Client: A phenylalanine on a helix marks the centre of the site on my target, an NADPH-dependent FMN reductase from Methanoplanus. My binder is a nanobody.

Target sequence: MKVTGFVGSPRKNGNTAALVFKVLEGAEKAGAETELVYLCDYDFKDCQGCMHCKSSDSCRLEDGMQELYDKIRFSDAIVFGTPVYFSQMSGLMKNFIDRMYALIDREYNSRIDAGIKYSVVMTQGNPNRAAFRDITKTFDFAMHFFEGVNSGWVVAGGLAKPKDVLEQEDILDEAFETGIKLAGQNNSEETGI

Starting nanobody: QVKLEESGGGSVQAGGSLRLSCAASGHIKSDGLVGWFRQVPGKEREGVARIHLLLGVTWYADSVRDRFTISQDNAKNTVYLQMNSLKLEDTAIYYCTLNESNIIGKIEAYKVWGQGTQVTVSS

How do they meet?

Consultant: Every structure and change in binding here is a computational prediction, not an experimental observation. Numbering runs sequentially along each chain, without an antibody scheme. That phenylalanine is the target's Phe21, surrounded by the binder's Leu33 from CDR1, His52, Leu55 and Val57 from CDR2, and Ile104 from CDR3. The binder's Arg50 and Asp62 form salt bridges with the target's Glu25 and Lys29, respectively.

Client: The first candidate changes Trp59 to Tyr in CDR2, where the tryptophan only grazes the target's Glu25. How does it fare?

Consultant: Predicted binding is much stronger, making it the current lead. Tyr59 hydrogen-bonds to the target's Lys29 and rests against Phe176 and Ile193, while the binder's Thr58 gains a backbone hydrogen bond to the target's Lys22. A smaller ring with a polar tip probably fits this partly charged surface more easily.

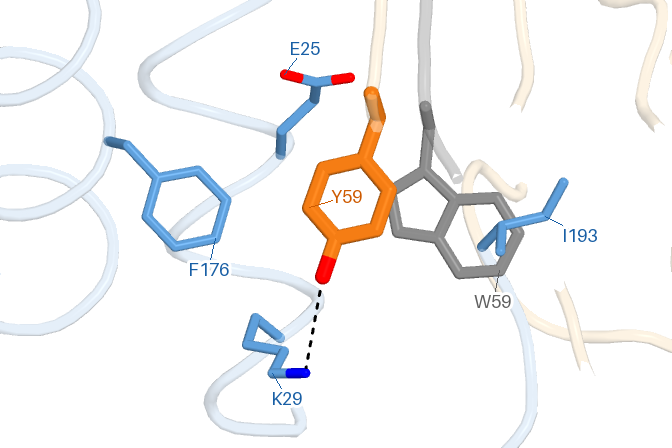
Trp59 to Tyr beside Glu25, Lys29, Phe176 and Ile193, with the old side chain gray, the new one orange and target residues blue. Throughout, dashed lines are the polar contacts of just the one model drawn; the discussion ignores those that don't recur across predictions.

Client: What about His52 to Glu? That CDR2 histidine lies against the target's Phe21.

Consultant: It scores far below the current lead, and no reliable bound arrangement emerges. Replacing a ring with a carboxylate plausibly costs packing and puts an unpaired charge against a nonpolar face.

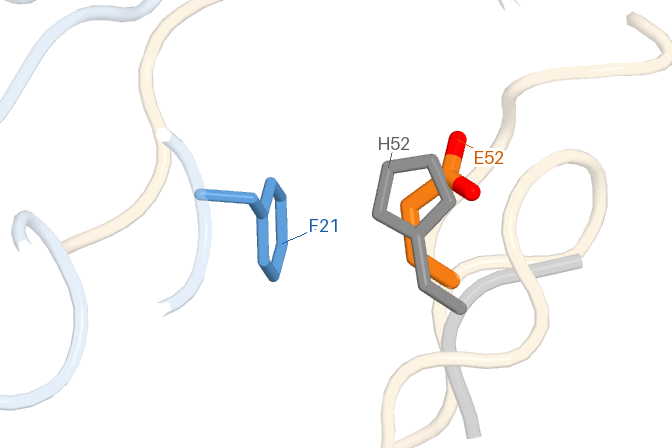
His52 to Glu, with the target's Phe21.

Client: Take Val34 to Met with Ile104 to Leu. Val34, in CDR1, has no lasting target contact. Ile104 touches the target's Phe21, Leu24, Glu25 and Glu28, with a backbone hydrogen bond to Glu28.

Consultant: This is a poorer predicted binder. Met34 also stays off the target. Leu104 keeps Phe21 and Glu28, and the backbones of binder residues 104 and 102 pair with the target's strand at Thr34 and Leu36. Tyr59 loses its bond to the target's Lys29, which may offset those gains, though neither mutation can be singled out.

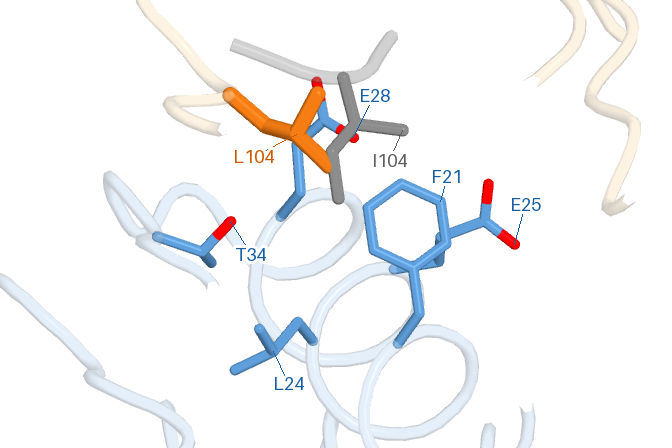
Ile104 to Leu among the target's Phe21, Leu24, Glu25, Glu28 and Thr34.

Client: Suppose Ile104 to Leu comes with Lys106 to Asn, also in CDR3. The lysine just brushes the target's Glu28 and Glu190.

Consultant: Predicted binding is essentially unchanged, so the current lead stays. Asn106 hydrogen-bonds to the target's Glu33 and the same strand pairing appears, but Tyr59 again loses its bond. The gains and losses may roughly cancel.

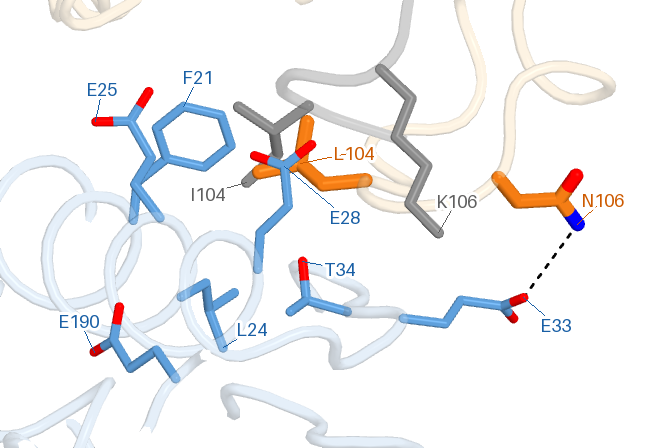
Ile104 to Leu and Lys106 to Asn, with target residues including Phe21, Glu28, Glu33 and Thr34.

Client: And Ile104 to Leu alone, replacing the isoleucine that lies across the target's helix from Phe21 to Glu28?

Consultant: That candidate scores far below the current lead. On the helix, Leu104 retains only Phe21. The strand pairing forms and Tyr59's bond to the target's Lys29 goes. Leucine branches differently from isoleucine and seems to cover less of the helix in this setting.

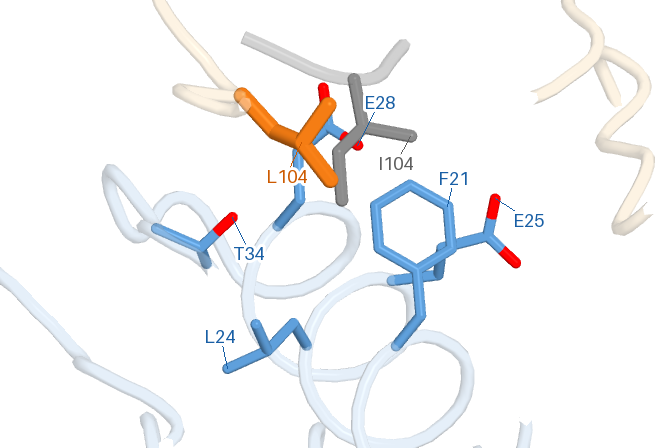
Ile104 to Leu, with the target's Phe21, Leu24, Glu25, Glu28 and Thr34.

Client: How about Lys106 to Asn alone, at that light contact with the target's Glu28 and Glu190?

Consultant: Predicted binding is much weaker. Asn106 hardly reaches the target's Glu33, and although the strand pairing appears, Ile104 loses the target's Glu28 and Tyr59 its Lys29 bond. Removing a positive charge near glutamates may hurt. Yet two mutations that are costly separately are neutral together, so their effects do not simply add.

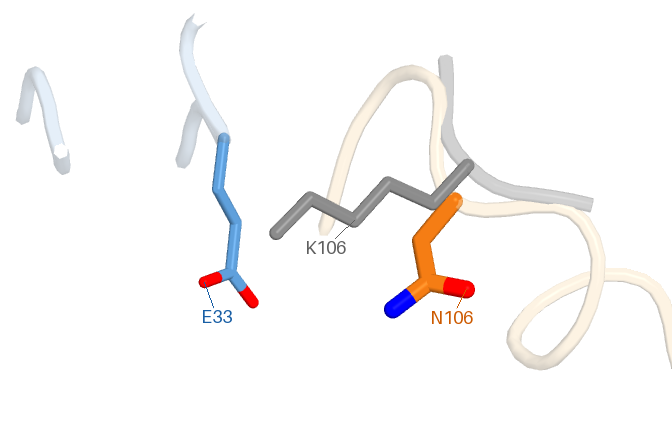
Lys106 to Asn near the target's Glu33, with the old binder laid onto the new pose.

Client: In CDR1, consider Leu33 to Ile with Val34 to Met. Leu33 touches the target's Phe21, while Val34 has no stable contact.

Consultant: This is a better predicted binder, and it becomes the current lead, carrying both mutations alongside Tyr59. Ile33 still meets Phe21 and Met34 remains off the target. The contacts do not explain the gain or show which mutation supplies it.

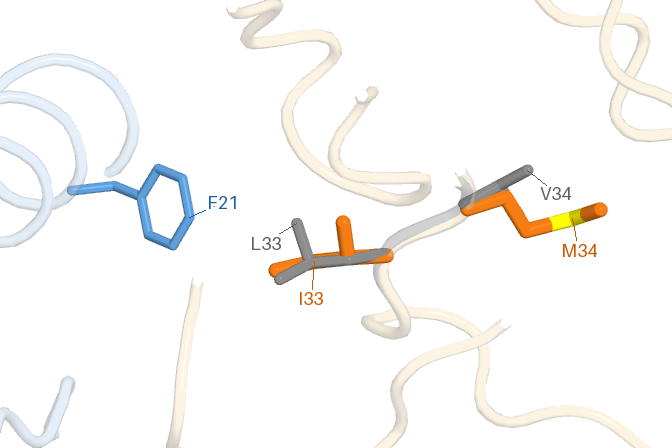
Leu33 to Ile and Val34 to Met, with the target's Phe21.

Client: What happens with Leu54 to Gly plus Tyr59 to Phe? In CDR2, Leu54 nestles against the target's Lys12 and Asn13, with a backbone hydrogen bond to Lys163. Tyr59 rests on the target's Phe176 and Ile193.

Consultant: The pair scores far below the current lead, without a dependable pose. Glycine removes a side chain and may loosen the loop, while phenylalanine lacks tyrosine's hydroxyl. Either could be responsible.

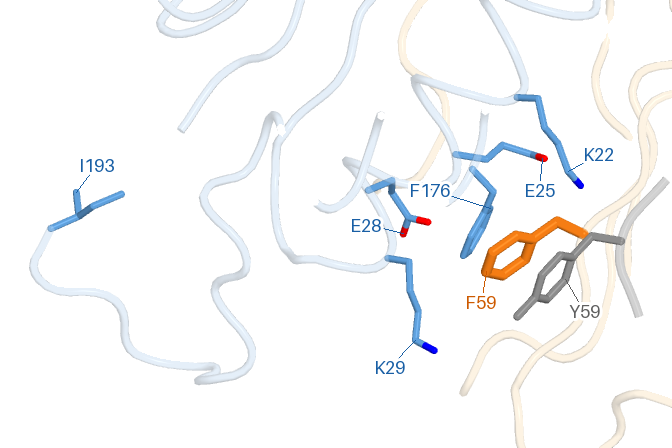
Tyr59 to Phe, with target residues including Glu25, Lys29, Phe176 and Ile193.

Client: Another candidate combines Arg50 to Ser in CDR2 with Ile103 to Asn in CDR3. Arg50 touches the target's Glu25 and Ile193, forming a salt bridge with the former and a hydrogen bond to the latter's backbone. Ile103 skims the target's Glu28.

Consultant: It is a much poorer predicted binder. Ser50 holds no steady contact, and Asn103 only grazes the target's Glu28, Glu33 and Thr34. The binder's Phe37 and Tyr59 also lose the target's Ile193. Losing arginine's reach and charge is a likely cause, though it is not isolated.

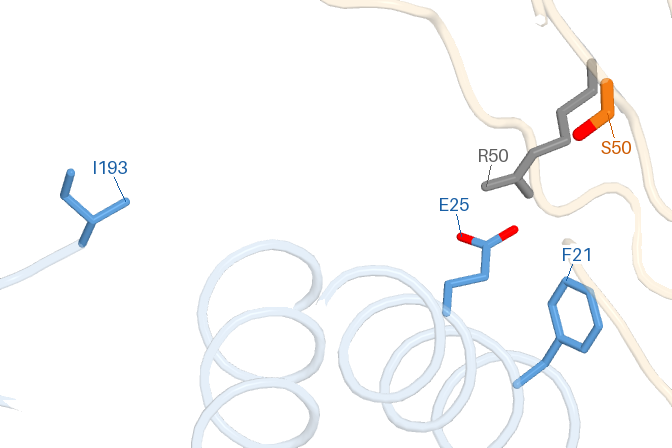
Arg50 to Ser, with the target's Phe21, Glu25 and Ile193.

Client: What does Lys106 to Asn do in this lead, where the lysine lightly touches the target's Glu28 and Gly192?

Consultant: Here too, predicted binding is much weaker. Asn106 makes only glancing contact with the target's Glu28 and Glu33. The binder's Arg50 and Asp62 gain salt bridges to the target's Glu28 and Lys29, but Phe37 and Arg50 let go of its Ile193. The lysine may influence how the whole binder sits.

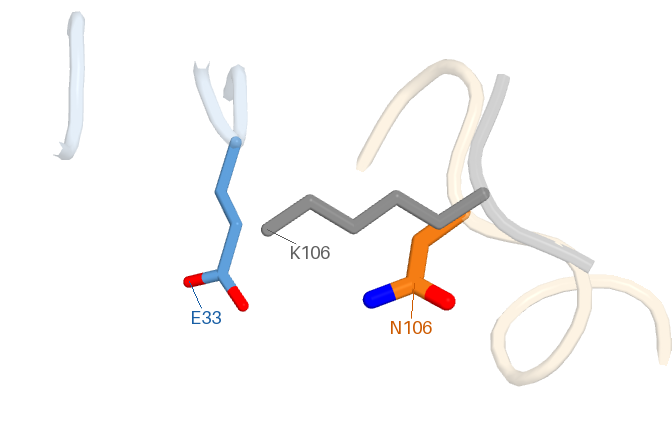
Lys106 to Asn beside the target's Glu33, with the old binder superimposed on the new pose.

Client: Back in CDR2, what about Leu55 to Val? The leucine fits among the target's Asn13, Ala17, Ala18 and Phe21.

Consultant: Predicted binding is far weaker, and the complex has no trustworthy pose. Valine is still nonpolar, but it is shorter and branches closer to the backbone, so it probably cannot fill the space over the two alanines.

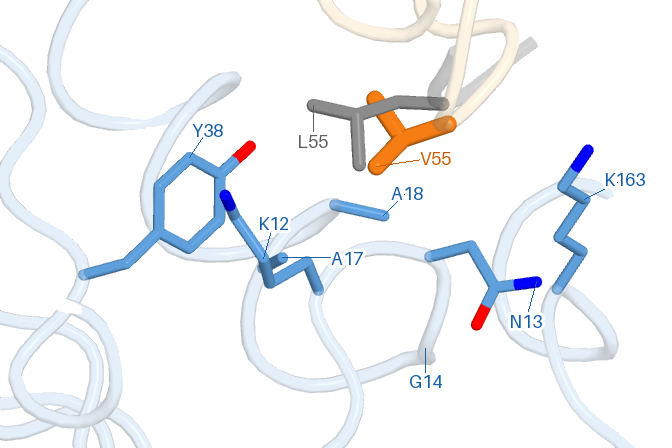
Leu55 to Val, with target residues including Asn13, Ala17 and Ala18.

Client: And Lys106 to Pro with Ile107 to Glu? Next to that lightly engaged lysine, Ile107 lies against the target's Thr191, their backbones hydrogen-bonded.

Consultant: This candidate scores far below the current lead. Neither new residue keeps a consistent target contact, and Phe37 and Arg50 again release the target's Ile193. Proline could distort CDR3, and the shift toward negative charge probably suits the nearby glutamates poorly.

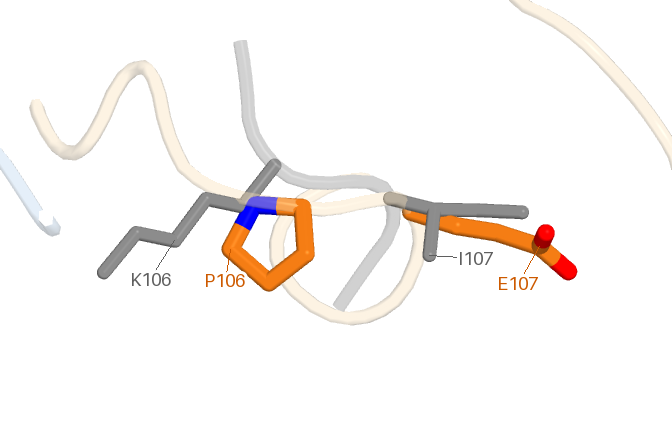
Lys106 to Pro and Ile107 to Glu, with the old binder laid onto the new pose and no target residue close enough to draw.

Client: Consider Ile104 to Leu with Tyr110 to Trp, both in CDR3. Ile104 still spans the target's Phe21, Leu24, Glu25 and Glu28, and Tyr110 leans on its Ile193.

Consultant: The pair scores above the current lead and takes its place. The pose shifts, leaving Trp110 without a lasting target contact. Leu104 touches the target's Phe21 and Glu28 and pairs backbones with Thr34. Arg50 and Asp62 gain salt bridges to the target's Glu28 and Lys29, while Phe37 and Arg50 leave its Ile193. Similar exchanges appear in poorer candidates, so they do not explain the gain by themselves. Leu104 alone is costly in an earlier lead, which suggests that its value depends on the surrounding sequence.

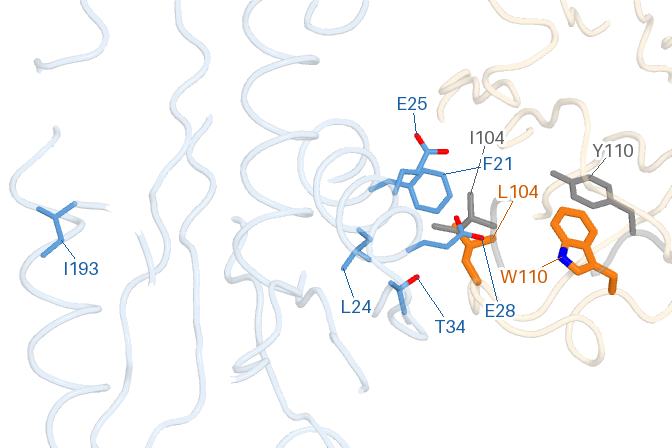
Ile104 to Leu and Tyr110 to Trp, with target residues including Phe21, Glu28, Thr34 and Ile193.

Client: How does Leu55 to Arg fare, at that contact with the target's Asn13, Ala17, Ala18 and Phe21?

Consultant: It is a much poorer predicted binder, with no convincing placement on the target. A long, charged side chain likely fits this small, mostly nonpolar patch badly, and the target's nearby Lys12 and Lys163 may repel it.

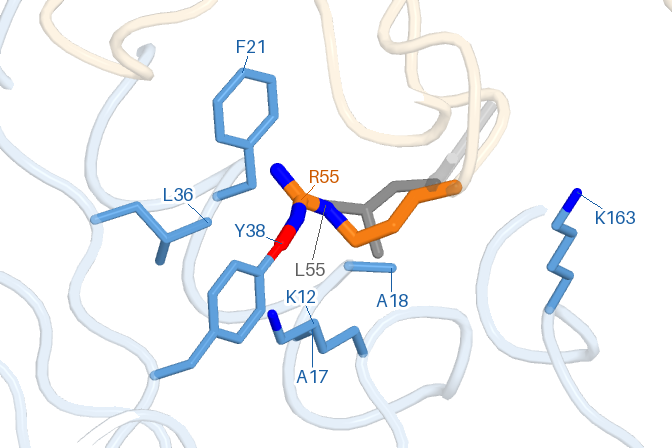
Leu55 to Arg, with target residues including Lys12, Ala17, Ala18, Phe21 and Lys163.

Client: Take Ile33 to Met with Leu55 to Gln. Both existing residues touch the target's Phe21, and Leu55 also covers Asn13 and the alanines.

Consultant: Predicted binding is much weaker, and the pose is uncertain. Glutamine puts a polar amide where leucine offers a nonpolar tip, a plausible cause given the other results at position 55. The more flexible methionine may also contribute.

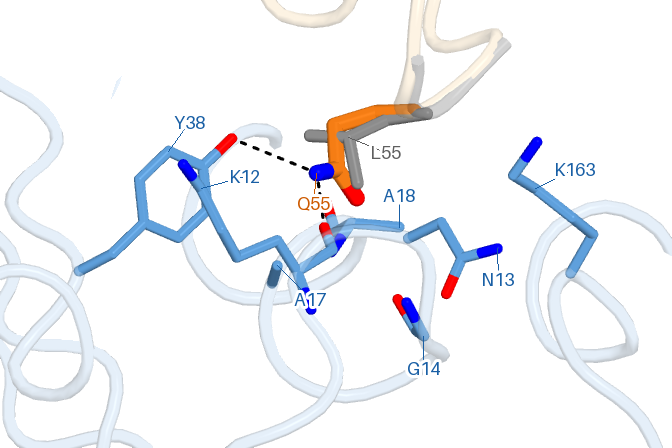
Leu55 to Gln, with target residues including Asn13, Ala17 and Ala18.

Client: What about Leu54 to Phe with Leu55 to Pro? Leu54 meets the target's Lys12, Asn13 and Lys163, beside Leu55 on its alanine patch.

Consultant: That scores far below the current lead, with no reliable pose. Proline lacks leucine's reach and constrains the backbone, while phenylalanine may crowd the target's loops. Their effects cannot be separated.

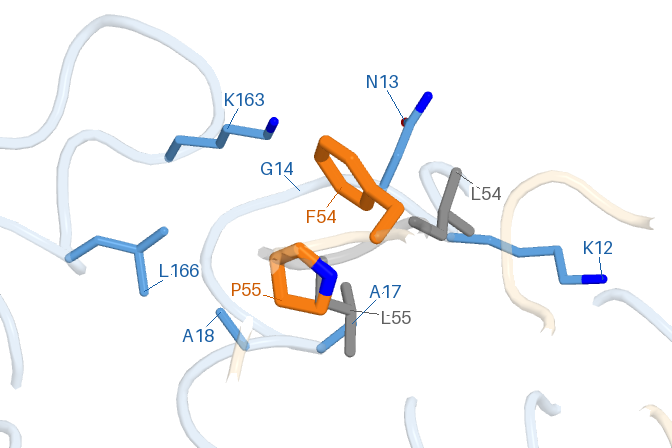
Leu55 to Pro and Leu54 to Phe, with target residues including Lys12, Asn13, Ala17, Ala18 and Lys163.

Client: Which design is best overall?

Consultant: The one carrying Leu33 to Ile, Val34 to Met, Trp59 to Tyr, Ile104 to Leu and Tyr110 to Trp. It is a far better predicted binder than the start, and its interface is modelled with confidence.

Final nanobody: QVKLEESGGGSVQAGGSLRLSCAASGHIKSDGIMGWFRQVPGKEREGVARIHLLLGVTYYADSVRDRFTISQDNAKNTVYLQMNSLKLEDTAIYYCTLNESNILGKIEAWKVWGQGTQVTVSS

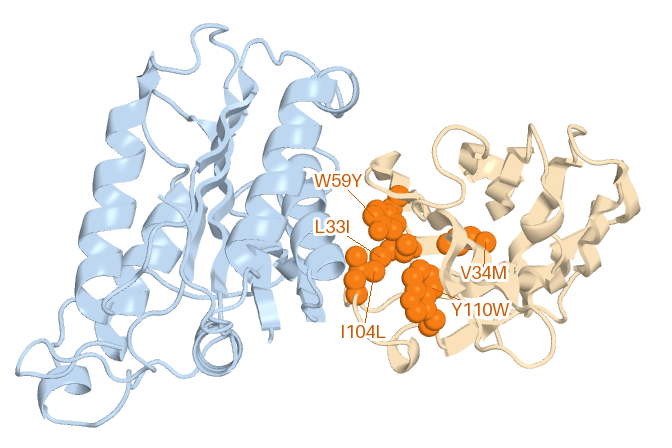
The final complex, with the target pale blue, the binder pale orange and side chains that differ from the start as orange spheres.

Client: So what does this target want from a binder?

Consultant: The predictions favor a largely nonpolar collar around the target's Phe21, made of the binder's Ile33, His52, Leu55, Val57 and Leu104. Position 55 appears to need leucine's size and shape over the target's Ala17 and Ala18, with Leu54 beside it against Lys12 and Asn13. At position 59 they favor tyrosine over tryptophan, near the target's Phe176.

Around that core they favor complementary charges: the binder's Arg50 with the target's Glu25 and Glu28, Asp62 with Lys29, and Lys106 with Glu33. CDR3 also pairs its backbone with the target's Thr34 and Leu36, though that pairing alone does not ensure a gain. They disfavor an acid at 52, shorter, polar or charged residues at 55, and, in most settings, removing the positive charge at 106. Candidates that replace Arg50 or Leu54 also fare poorly, though always with a second mutation. CDR3 mutations are best judged in combination, because their predicted effects depend on one another.